Scientist: The target is the transposase InsH N-terminal domain-containing protein: MLKKPTPATPEKIEQISLDALVPQNHLVRKIAKVIDFEFIREAVAPLYCPNNGRPAEDPVRLFKIMLLGYLFGIPSERRLVQEIQVNLAYRWFLGMGLTKK

The starting antibody Fv, numbered sequentially along each chain, is: VH: DVQLVESGGGLVQPGGSRKLSCSASGFTGFAFLMHWVRQAPEKGLEWVAYIGHFGGNKYYADTVKGRFTISRDDPKNTLFLQMTSLRSEDTAMYYCVRLELGLSLHINAFWGQGTTLTVSS VL: DIVMTQATSSVPVTPGESVSISCRSSKSSPKSKASKRLYWFLQRPGQSPQLLIYRASDRASGVPDRFSGSGSGTAFTLTISRLEAEDVGVYYCMQLSPGSPTFGAGTKLELK

Here is the predicted structure of the unmutated complex.
């Protein structure tokens, strides 16, 4: 006799490390080992020159977003943004908190 | 199956100008740097310039700063090197080099066959 | 302003032997950054260069396991075990520094 499962309570607040939620064998962890993102940051740093223009976004994060689209076959920018908003592994890879946009 | 093809070399007088092209085809990896590397006759490899994925991060060797400009046309998969104020020291084979992350998560570097520039009076 | 030094310009070799090629950086890079940015290339006679090793020790796709890289900081080594005749050519190290990639002068392997 099968029992009806208890529904989740989506309003429940939980305190969880984002790092703990991403499996060690996930592709984003493998990429983080191979790609030297600090090279990219060092190479683009002079483009964010001290003329006091604020960068709209972190260039390493922009690079990682493009890489996610390539790796997971998400060709639409709109779809990619939507997937990032709900995917814990993508948020970990991008260095985003659970509530950050 | 992958191919990088340089073109635009040849004989140029000192002080002259030349534009090299590099056409890319067959690639499935994520290119994060494109380079120009040159090799003078019977000499070693010398890095000339690179351009990053975002196009705005261009860098040049001190020996060519102010004279050479790297650029790319992403819809045509083409890399360029605009050269001006050419000197005899610029005589070399010029290679286009593509640095990418492949689908196997390895870094790959692909080199074209090169195009020869000769700067002579 | 980094200089990459390959102290030996030419090494005569015999198929079957093991050979090591050295590369030294003029600047000590902290921690593992130098290793992440060190590349080895082979240019066979009459050919364009090809990638052998990236990140000091990682083989590129399709490169036989007789090629191995090691080292960190300012000192790096490429080792070829059980050398084959097709391995002759000029070996270049390169440090991919932001804004200033730099090649060594090359080490030529040639048959005795």
């Amino acid at each position: 006799m099968l029992k009806k499962p208890t529904p989740a309570t989506p309003e429940k607040i939980e305190q969880i490390s984002l790092d703990a939620l991403v499996p060690q064998n996930h592709l984003v962890r493998k990429i983080a080992k191979v790609i030297d993102f600090e090279f990219i940051r060092e190479a683009v740093a002079p483009l964010y020159c001290p003329n006091n223009g604020r960068p709209a976004e972190d260039p390493v994060r922009l690079f990682k977003i493009m890489l996610l689209g390539y790796l997971f076959g998400i060709p639409s920018e709109r779809r990619l943004v939507q997937e990032i908003q709900v995917n814990l592994a993508y948020r970990w890879f991008l260095g985003m908190g659970l509530t950050k946009k | 199956d992958v191919q990088l093809v340089e073109s635009g070399g040849g004989l140029v007088q000192p002080g002259g100008s030349r534009k090299l092209s590099c056409s890319a085809s067959g690639f499935t990896g994520f290119a994060f740097l494109m380079h120009w590397v040159r090799q003078a006759p019977e000499k070693g490899l010398e890095w000339v310039a690179y351009i990053g994925h975002f196009g705005g991060n261009k860098y040049y060797a001190d020996t060519v700063k102010g004279r050479f400009t790297i650029s790319r046309d992403d819809p045509k998969n083409t890399l360029f090197l605009q050269m001006t104020s050419l000197r005899s020291e610029d005589t070399a084979m010029y290679y286009c080099v593509r640095l990418e992350l492949g689908l196997s998560l390895h870094i790959n570097a692909f080199w074209g066959q090169g195009t020869t520039l000769t700067v002579s009076s | 302003d980094i200089v990459m030094t390959q102290a030996t310009s030419s090494v005569p070799v015999t198929p079957g032997e093991s050979v090591s090629i050295s590369c030294r950086s003029s600047k000590s890079s902290p921690k593992s950054k130098a290793s992440k940015r060190l590349y080895w290339f082979l240019q066979r006679p009459g050919q364009s260069p090809q990638l052998l090793i990236y990140r000091a020790s990682d083989r590129a796709s399709g490169v036989p396991d007789r090629f191995s890289g090691s080292g960190s900081g300012t000192a790096f080594t490429l080792t070829i075990s059980r050398l084959e005749a097709e391995d002759v050519g000029v070996y270049y190290c390169m440090q991919l520094s932001p804004g200033s990639p730099t090649f060594g002068a090359g080490t030529k392997l040639e048959l005795k």

Colleague: Every structure and binding effect here is computed, not measured.

Scientist: The first candidate swaps VL proline 98 to arginine. Is complex formation favoured or disfavoured?

Colleague: Disfavoured, by prediction, so the starting design remains the parent, the best so far. In CDR-L3, Pro98 rests against the target's Phe39, Glu42 and Ala43. With arginine, the binder cannot be placed reliably. A compact ring may suit this spot better than a long, charged chain, even with a glutamate nearby.

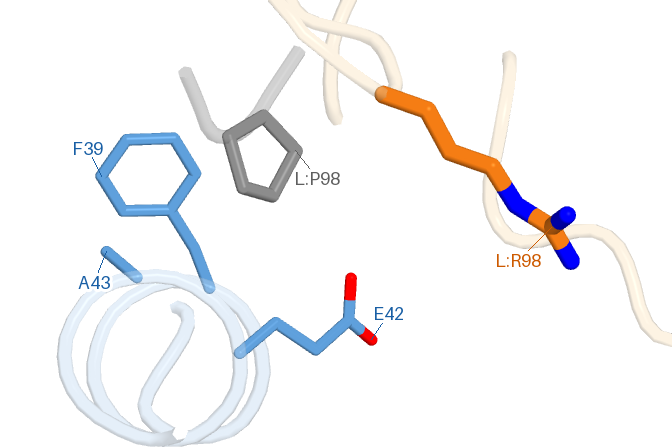
VL proline 98 to arginine, overlaid on the parent's pose, with the old side chain gray, the new one orange and the target's Phe39, Glu42 and Ala43 blue. Here and below, any dashes link polar atoms that lie close in one sampled model; some don't hold up in repeat predictions, and the text doesn't count them.

Scientist: What is the expected effect of VL arginine 37 to alanine?

Colleague: It is expected to diminish binding greatly. Arg37, in CDR-L1, forms salt bridges with the target's Asp36 and Glu42 and leans on Phe39. Alanine has neither the charge nor the reach for that, which probably explains why no dependable pose emerges.

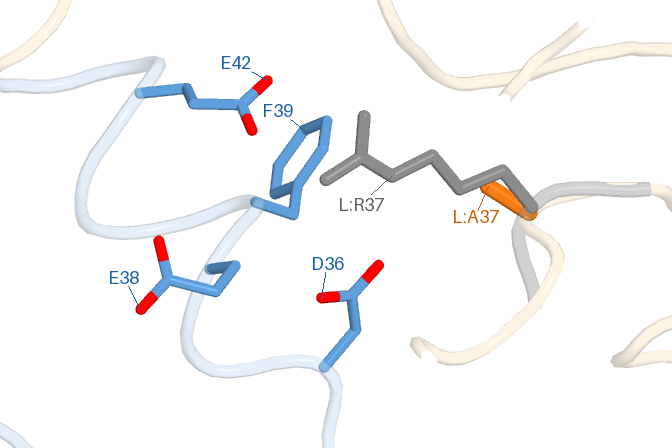
VL arginine 37 to alanine, overlaid on the parent's pose, with the target's Asp36, Glu38, Phe39 and Glu42.

Scientist: Does VH leucine 103 to glutamine improve recognition of the target?

Colleague: No, predicted recognition worsens. Leu103, in CDR-H3, lies against the target's Tyr70, and with glutamine the complex becomes uncertain. A polar amide may be less suited to that aromatic neighbour, or to the loop itself.

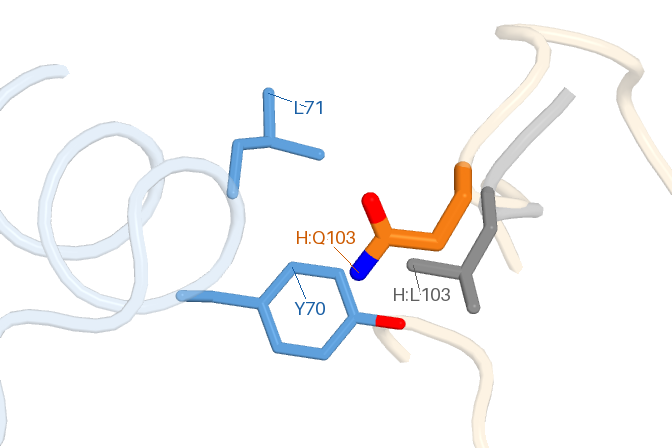
VH leucine 103 to glutamine, with the target's Tyr70 and Leu71.

Scientist: Is the complex favoured by VH asparagine 57 to leucine?

Colleague: Yes, it is computed to be favoured, and this candidate becomes the parent. From CDR-H2, Asn57 touches only the target's Val44, while leucine reaches Ala43, Val44 and Leu47. Those side chains are all nonpolar, so a hydrocarbon plausibly matches them better than an amide of similar size.

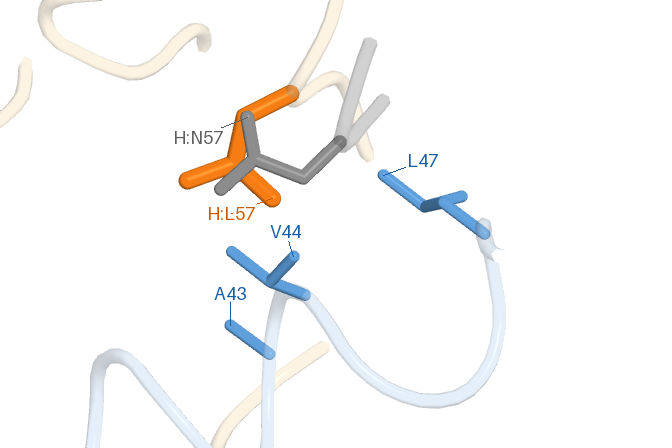
VH asparagine 57 to leucine, with the target's Ala43, Val44 and Leu47.

Scientist: What should VL serine 97 to glycine do to binding?

Colleague: It is predicted to weaken it sharply. Ser97 only grazes the target's Phe39, yet the glycine version has no trustworthy pose. Contacts don't explain that. Perhaps glycine's flexibility unsettles CDR-L3, where the flanking VL Leu96 and Pro98 both meet that phenylalanine.

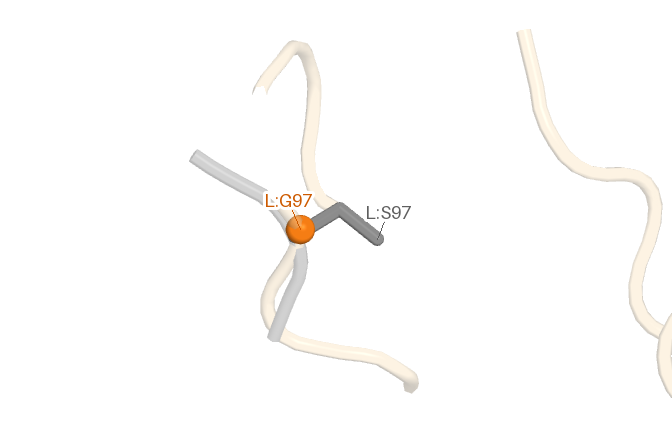
VL serine 97 to glycine, with no target residue close enough to be drawn.

Scientist: Does recognition improve with VH leucine 57 to proline plus VL proline 98 to tyrosine?

Colleague: No, it is modelled as worse. VH Pro57 keeps the target's Ala43 and Val44 but loses Leu47, while VL Tyr98 keeps Glu42 and Ala43 but loses Phe39. The binder also shifts, giving up VH Thr28's backbone hydrogen bond to the target's Tyr70 and VH His53's contact with Met66. Either swap could be responsible.

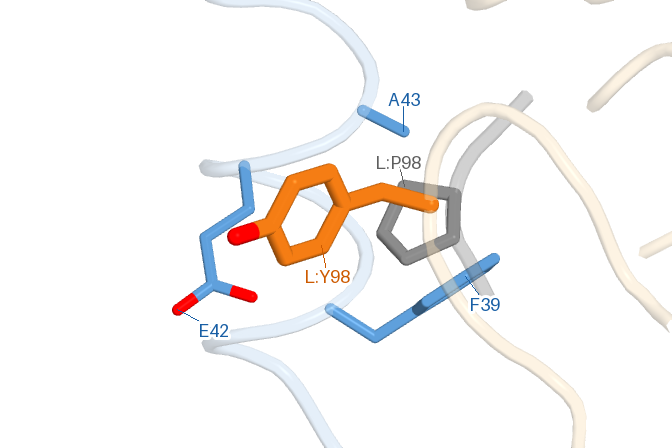
VL proline 98 to tyrosine, with the target's Phe39, Glu42 and Ala43.

Scientist: Does VH leucine 103 to isoleucine favour or disfavour the complex?

Colleague: Neither; predicted formation is about the same, and the parent stays. In this parent, Leu103 merely brushes the target's Tyr70, and isoleucine makes no consistent contact. Given the glutamine result, nonpolar character may matter more here than touching the target.

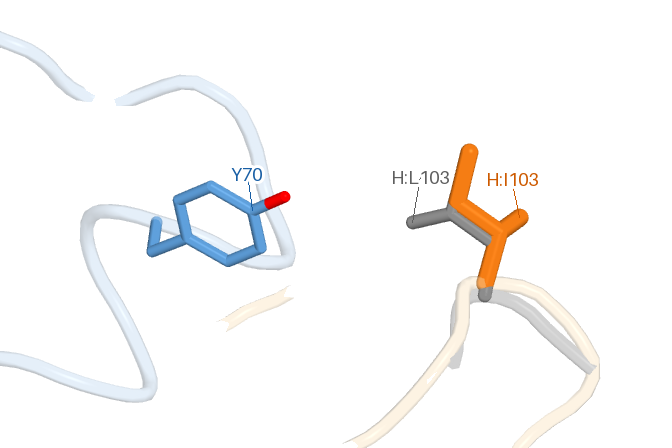
VH leucine 103 to isoleucine, with the target's Tyr70.

Scientist: What do you expect from VL arginine 37 to asparagine with VL leucine 96 to isoleucine?

Colleague: Much weaker predicted binding, with no reliable placement. Asparagine is short and neutral, so it cannot replace the salt bridges to the target's Asp36 and Glu42. Both original residues also contact Phe39. The earlier alanine result suggests that losing the arginine could suffice, but isoleucine's share is unknown.

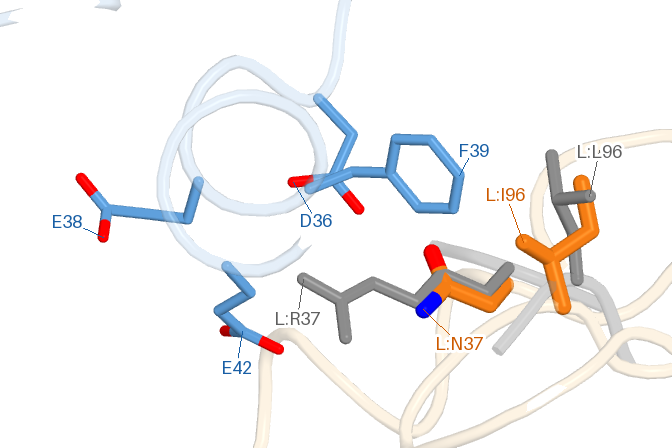
VL arginine 37 to asparagine and leucine 96 to isoleucine, overlaid on the parent's pose, with the target's Asp36, Glu38, Phe39 and Glu42.

Scientist: Is the target better recognised with VH leucine 57 to serine and VL leucine 96 to proline?

Colleague: No, predicted recognition is far worse, and the binding arrangement is unresolved. Serine takes away the nonpolar bulk facing the target's Ala43, Val44 and Leu47. Proline replaces a leucine that meets Phe39 and also constrains the backbone. Their effects cannot be separated.

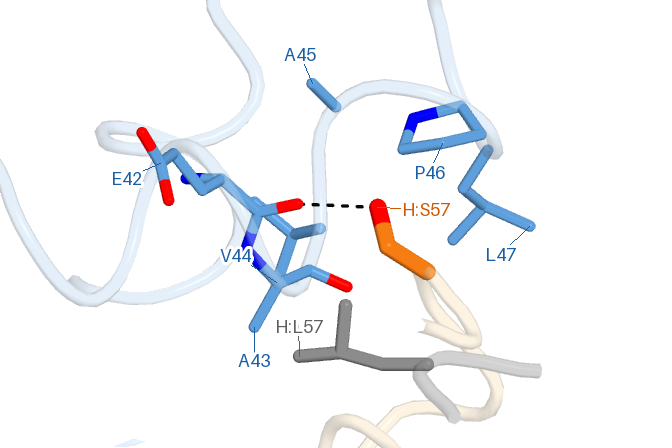
VH leucine 57 to serine, with the target's stretch from Glu42 to Leu47.

Scientist: Is complex formation favoured by VH isoleucine 107 to tryptophan?

Colleague: It is, in the prediction, making this the new parent. Ile107, in CDR-H3, touches the target's Val34. Tryptophan hydrogen-bonds to that residue's backbone and lies against Ile35, so its broad ring and NH donor seem well suited to the end of this helix. Elsewhere, VH Phe32 gains the target's Phe39 and Ile40 and VH Leu101 gains Val34, although VH Leu57 loses Leu47.

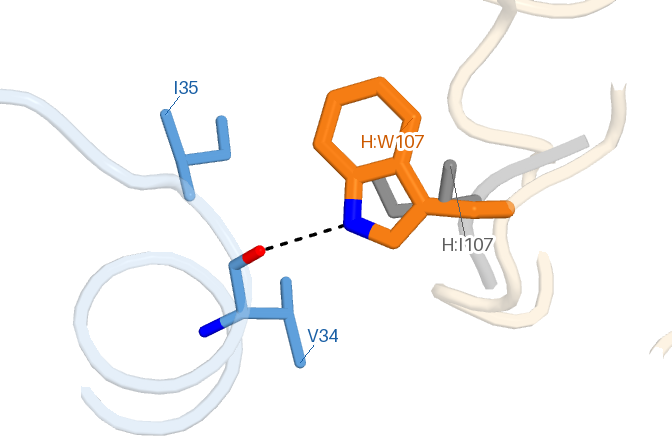
VH isoleucine 107 to tryptophan, with the target's Val34 and Ile35.

Scientist: On this parent, what is the expected effect of VL proline 98 to arginine?

Colleague: It is again expected to diminish binding. This time there is a pose to read: arginine still touches the target's Glu42 and Ala43, but forms no salt bridge and loses Phe39. VH Tyr50 loses that phenylalanine too. Proline's value probably lies in helping to enclose the ring, which the tyrosine at VL 98 also fails to reach.

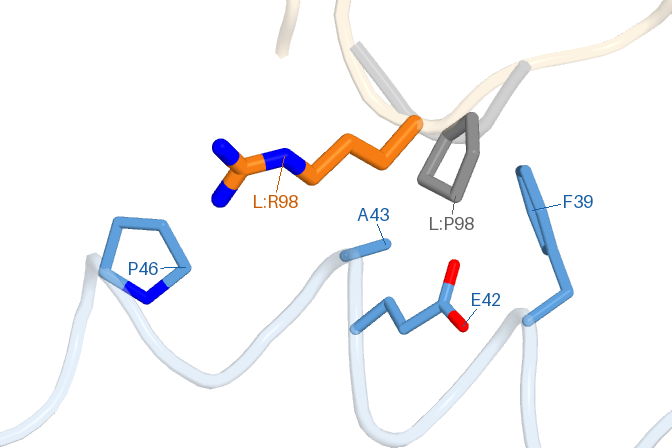
VL proline 98 to arginine, with the target's Phe39, Glu42, Ala43 and Pro46.

Scientist: Do VH phenylalanine 30 to proline and VH leucine 57 to lysine improve recognition?

Colleague: No, computed recognition falls steeply, leaving no credible pose. Phe30, in CDR-H1, spans the target's Phe63, Met66, Leu67 and Tyr70, a hydrophobic patch that proline is probably too small to cover. Lysine brings a charge to the nonpolar Ala43 and Val44. Both could contribute, and neither appears alone.

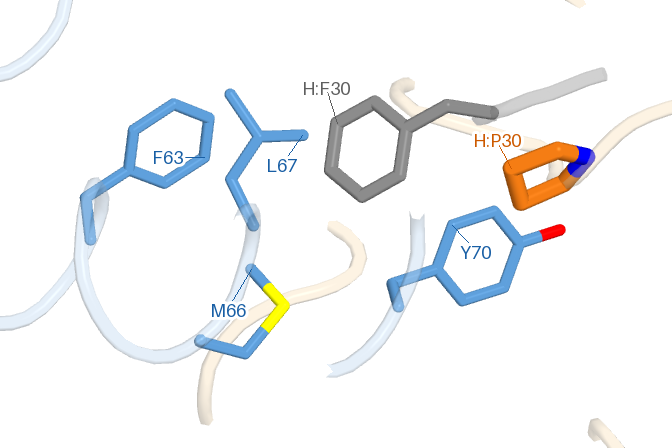
VH phenylalanine 30 to proline, overlaid on the parent's pose, with the target's Phe63, Met66, Leu67 and Tyr70.

Scientist: Does VH tryptophan 107 to phenylalanine favour the complex?

Colleague: No, it is predicted to disfavour it. Phenylalanine touches the target's Val34, as isoleucine does, but lacks the backbone hydrogen bond and the Ile35 contact. VH Tyr50 also loses the target's Phe39, and VH Leu101 loses Val34. Aromaticity alone seems insufficient; tryptophan's donor, its larger surface or both may count.

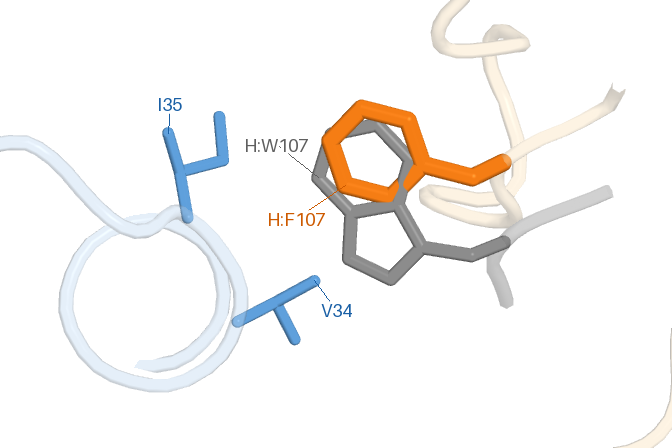
VH tryptophan 107 to phenylalanine, with the target's Val34 and Ile35.

Scientist: How should VL serine 97 to phenylalanine affect binding?

Colleague: A large loss is predicted. Serine hardly reaches the target's Phe39, and with phenylalanine the binder has no convincing position. Since removing the side chain and enlarging it both cost so much, serine may support the loop's shape, though the contacts cannot show that.

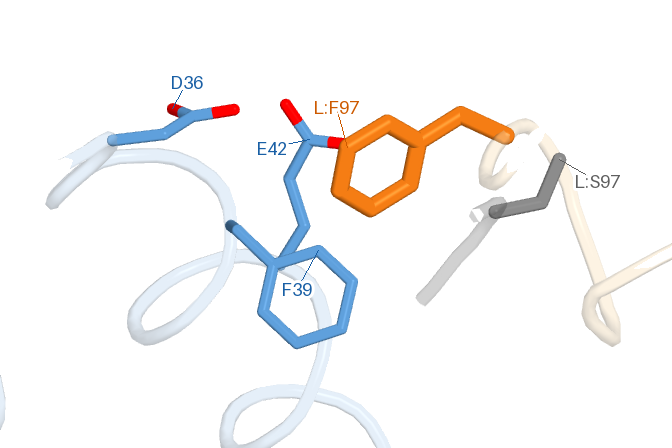
VL serine 97 to phenylalanine, overlaid on the parent's pose, with the target's Asp36, Phe39 and Glu42.

Scientist: Does VH glycine 56 to tyrosine, together with VH leucine 103 to isoleucine, improve recognition?

Colleague: Yes, predicted recognition improves, and both swaps carry forward. Gly56, in CDR-H2, just skims the target's Leu47, whereas tyrosine lies against Met66, a good partner for an aromatic ring. Neither residue at VH 103 makes steady contact. VH His53 and Phe54 gain the target's Tyr70, while VH Gly29 loses its backbone hydrogen bond to it, and VH Phe30 and His53 lose Met66. Isoleucine alone makes little difference on an earlier parent, so tyrosine is the likelier cause.

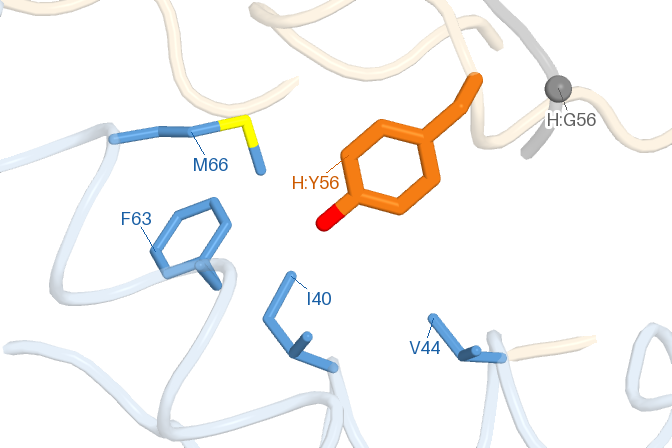
VH glycine 56 to tyrosine, with the target's Ile40, Val44, Phe63 and Met66.

Scientist: Which design is best overall?

Colleague: That last candidate, with VH Tyr56, Leu57, Ile103 and Trp107 and an unchanged VL. Its predicted binding is far better than the starting design's, though the modelled interface is only moderately certain. Its sequence is: VH: DVQLVESGGGLVQPGGSRKLSCSASGFTGFAFLMHWVRQAPEKGLEWVAYIGHFGYLKYYADTVKGRFTISRDDPKNTLFLQMTSLRSEDTAMYYCVRLELGISLHWNAFWGQGTTLTVSS VL: DIVMTQATSSVPVTPGESVSISCRSSKSSPKSKASKRLYWFLQRPGQSPQLLIYRASDRASGVPDRFSGSGSGTAFTLTISRLEAEDVGVYYCMQLSPGSPTFGAGTKLELK

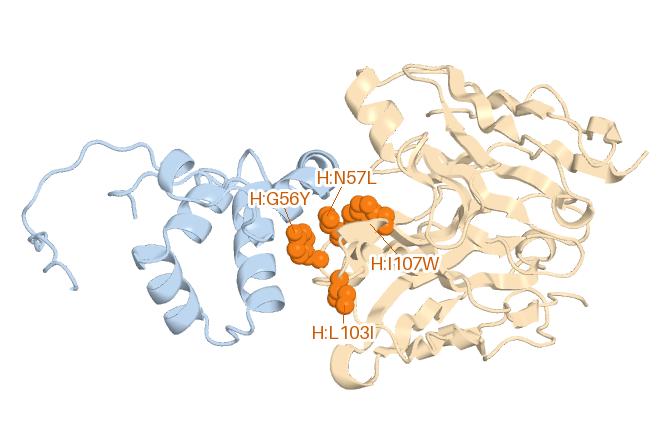
The whole final complex, with the target pale blue, the binder pale orange and side chains that differ from the start as orange spheres.

Scientist: What does this target want from a binder?

Colleague: The predictions favour broad nonpolar coverage with a few well-placed polar bonds. Aromatic VH Phe30, Phe54 and Tyr56 cover the target's patch of Phe63, Met66, Leu67 and Tyr70. Its Phe39 is enclosed by VH Phe32, Leu33 and Tyr50 and by VL Arg37, Leu96 and Pro98. Its Ala43 and Val44 suit leucine at VH 57, with VH Tyr59 hydrogen-bonding to the Ala43 backbone. Its Val34 and Ile35 suit a large ring with a donor, tryptophan at VH 107. Its acidic Asp36 and Glu42 call for a long, positive side chain, arginine at VL 37.

The predictions argue against shortening and neutralising that arginine, putting phenylalanine at VH 107 or glutamine at VH 103, and replacing VL Pro98 with arginine. They also favour keeping VL Ser97, despite how little of the target it touches. Proline at VH 30 or VL 96, tyrosine at VL 98, isoleucine at VL 96, and proline, serine or lysine at VH 57 appear only in losing pairs, so they are suspect but individually unproven.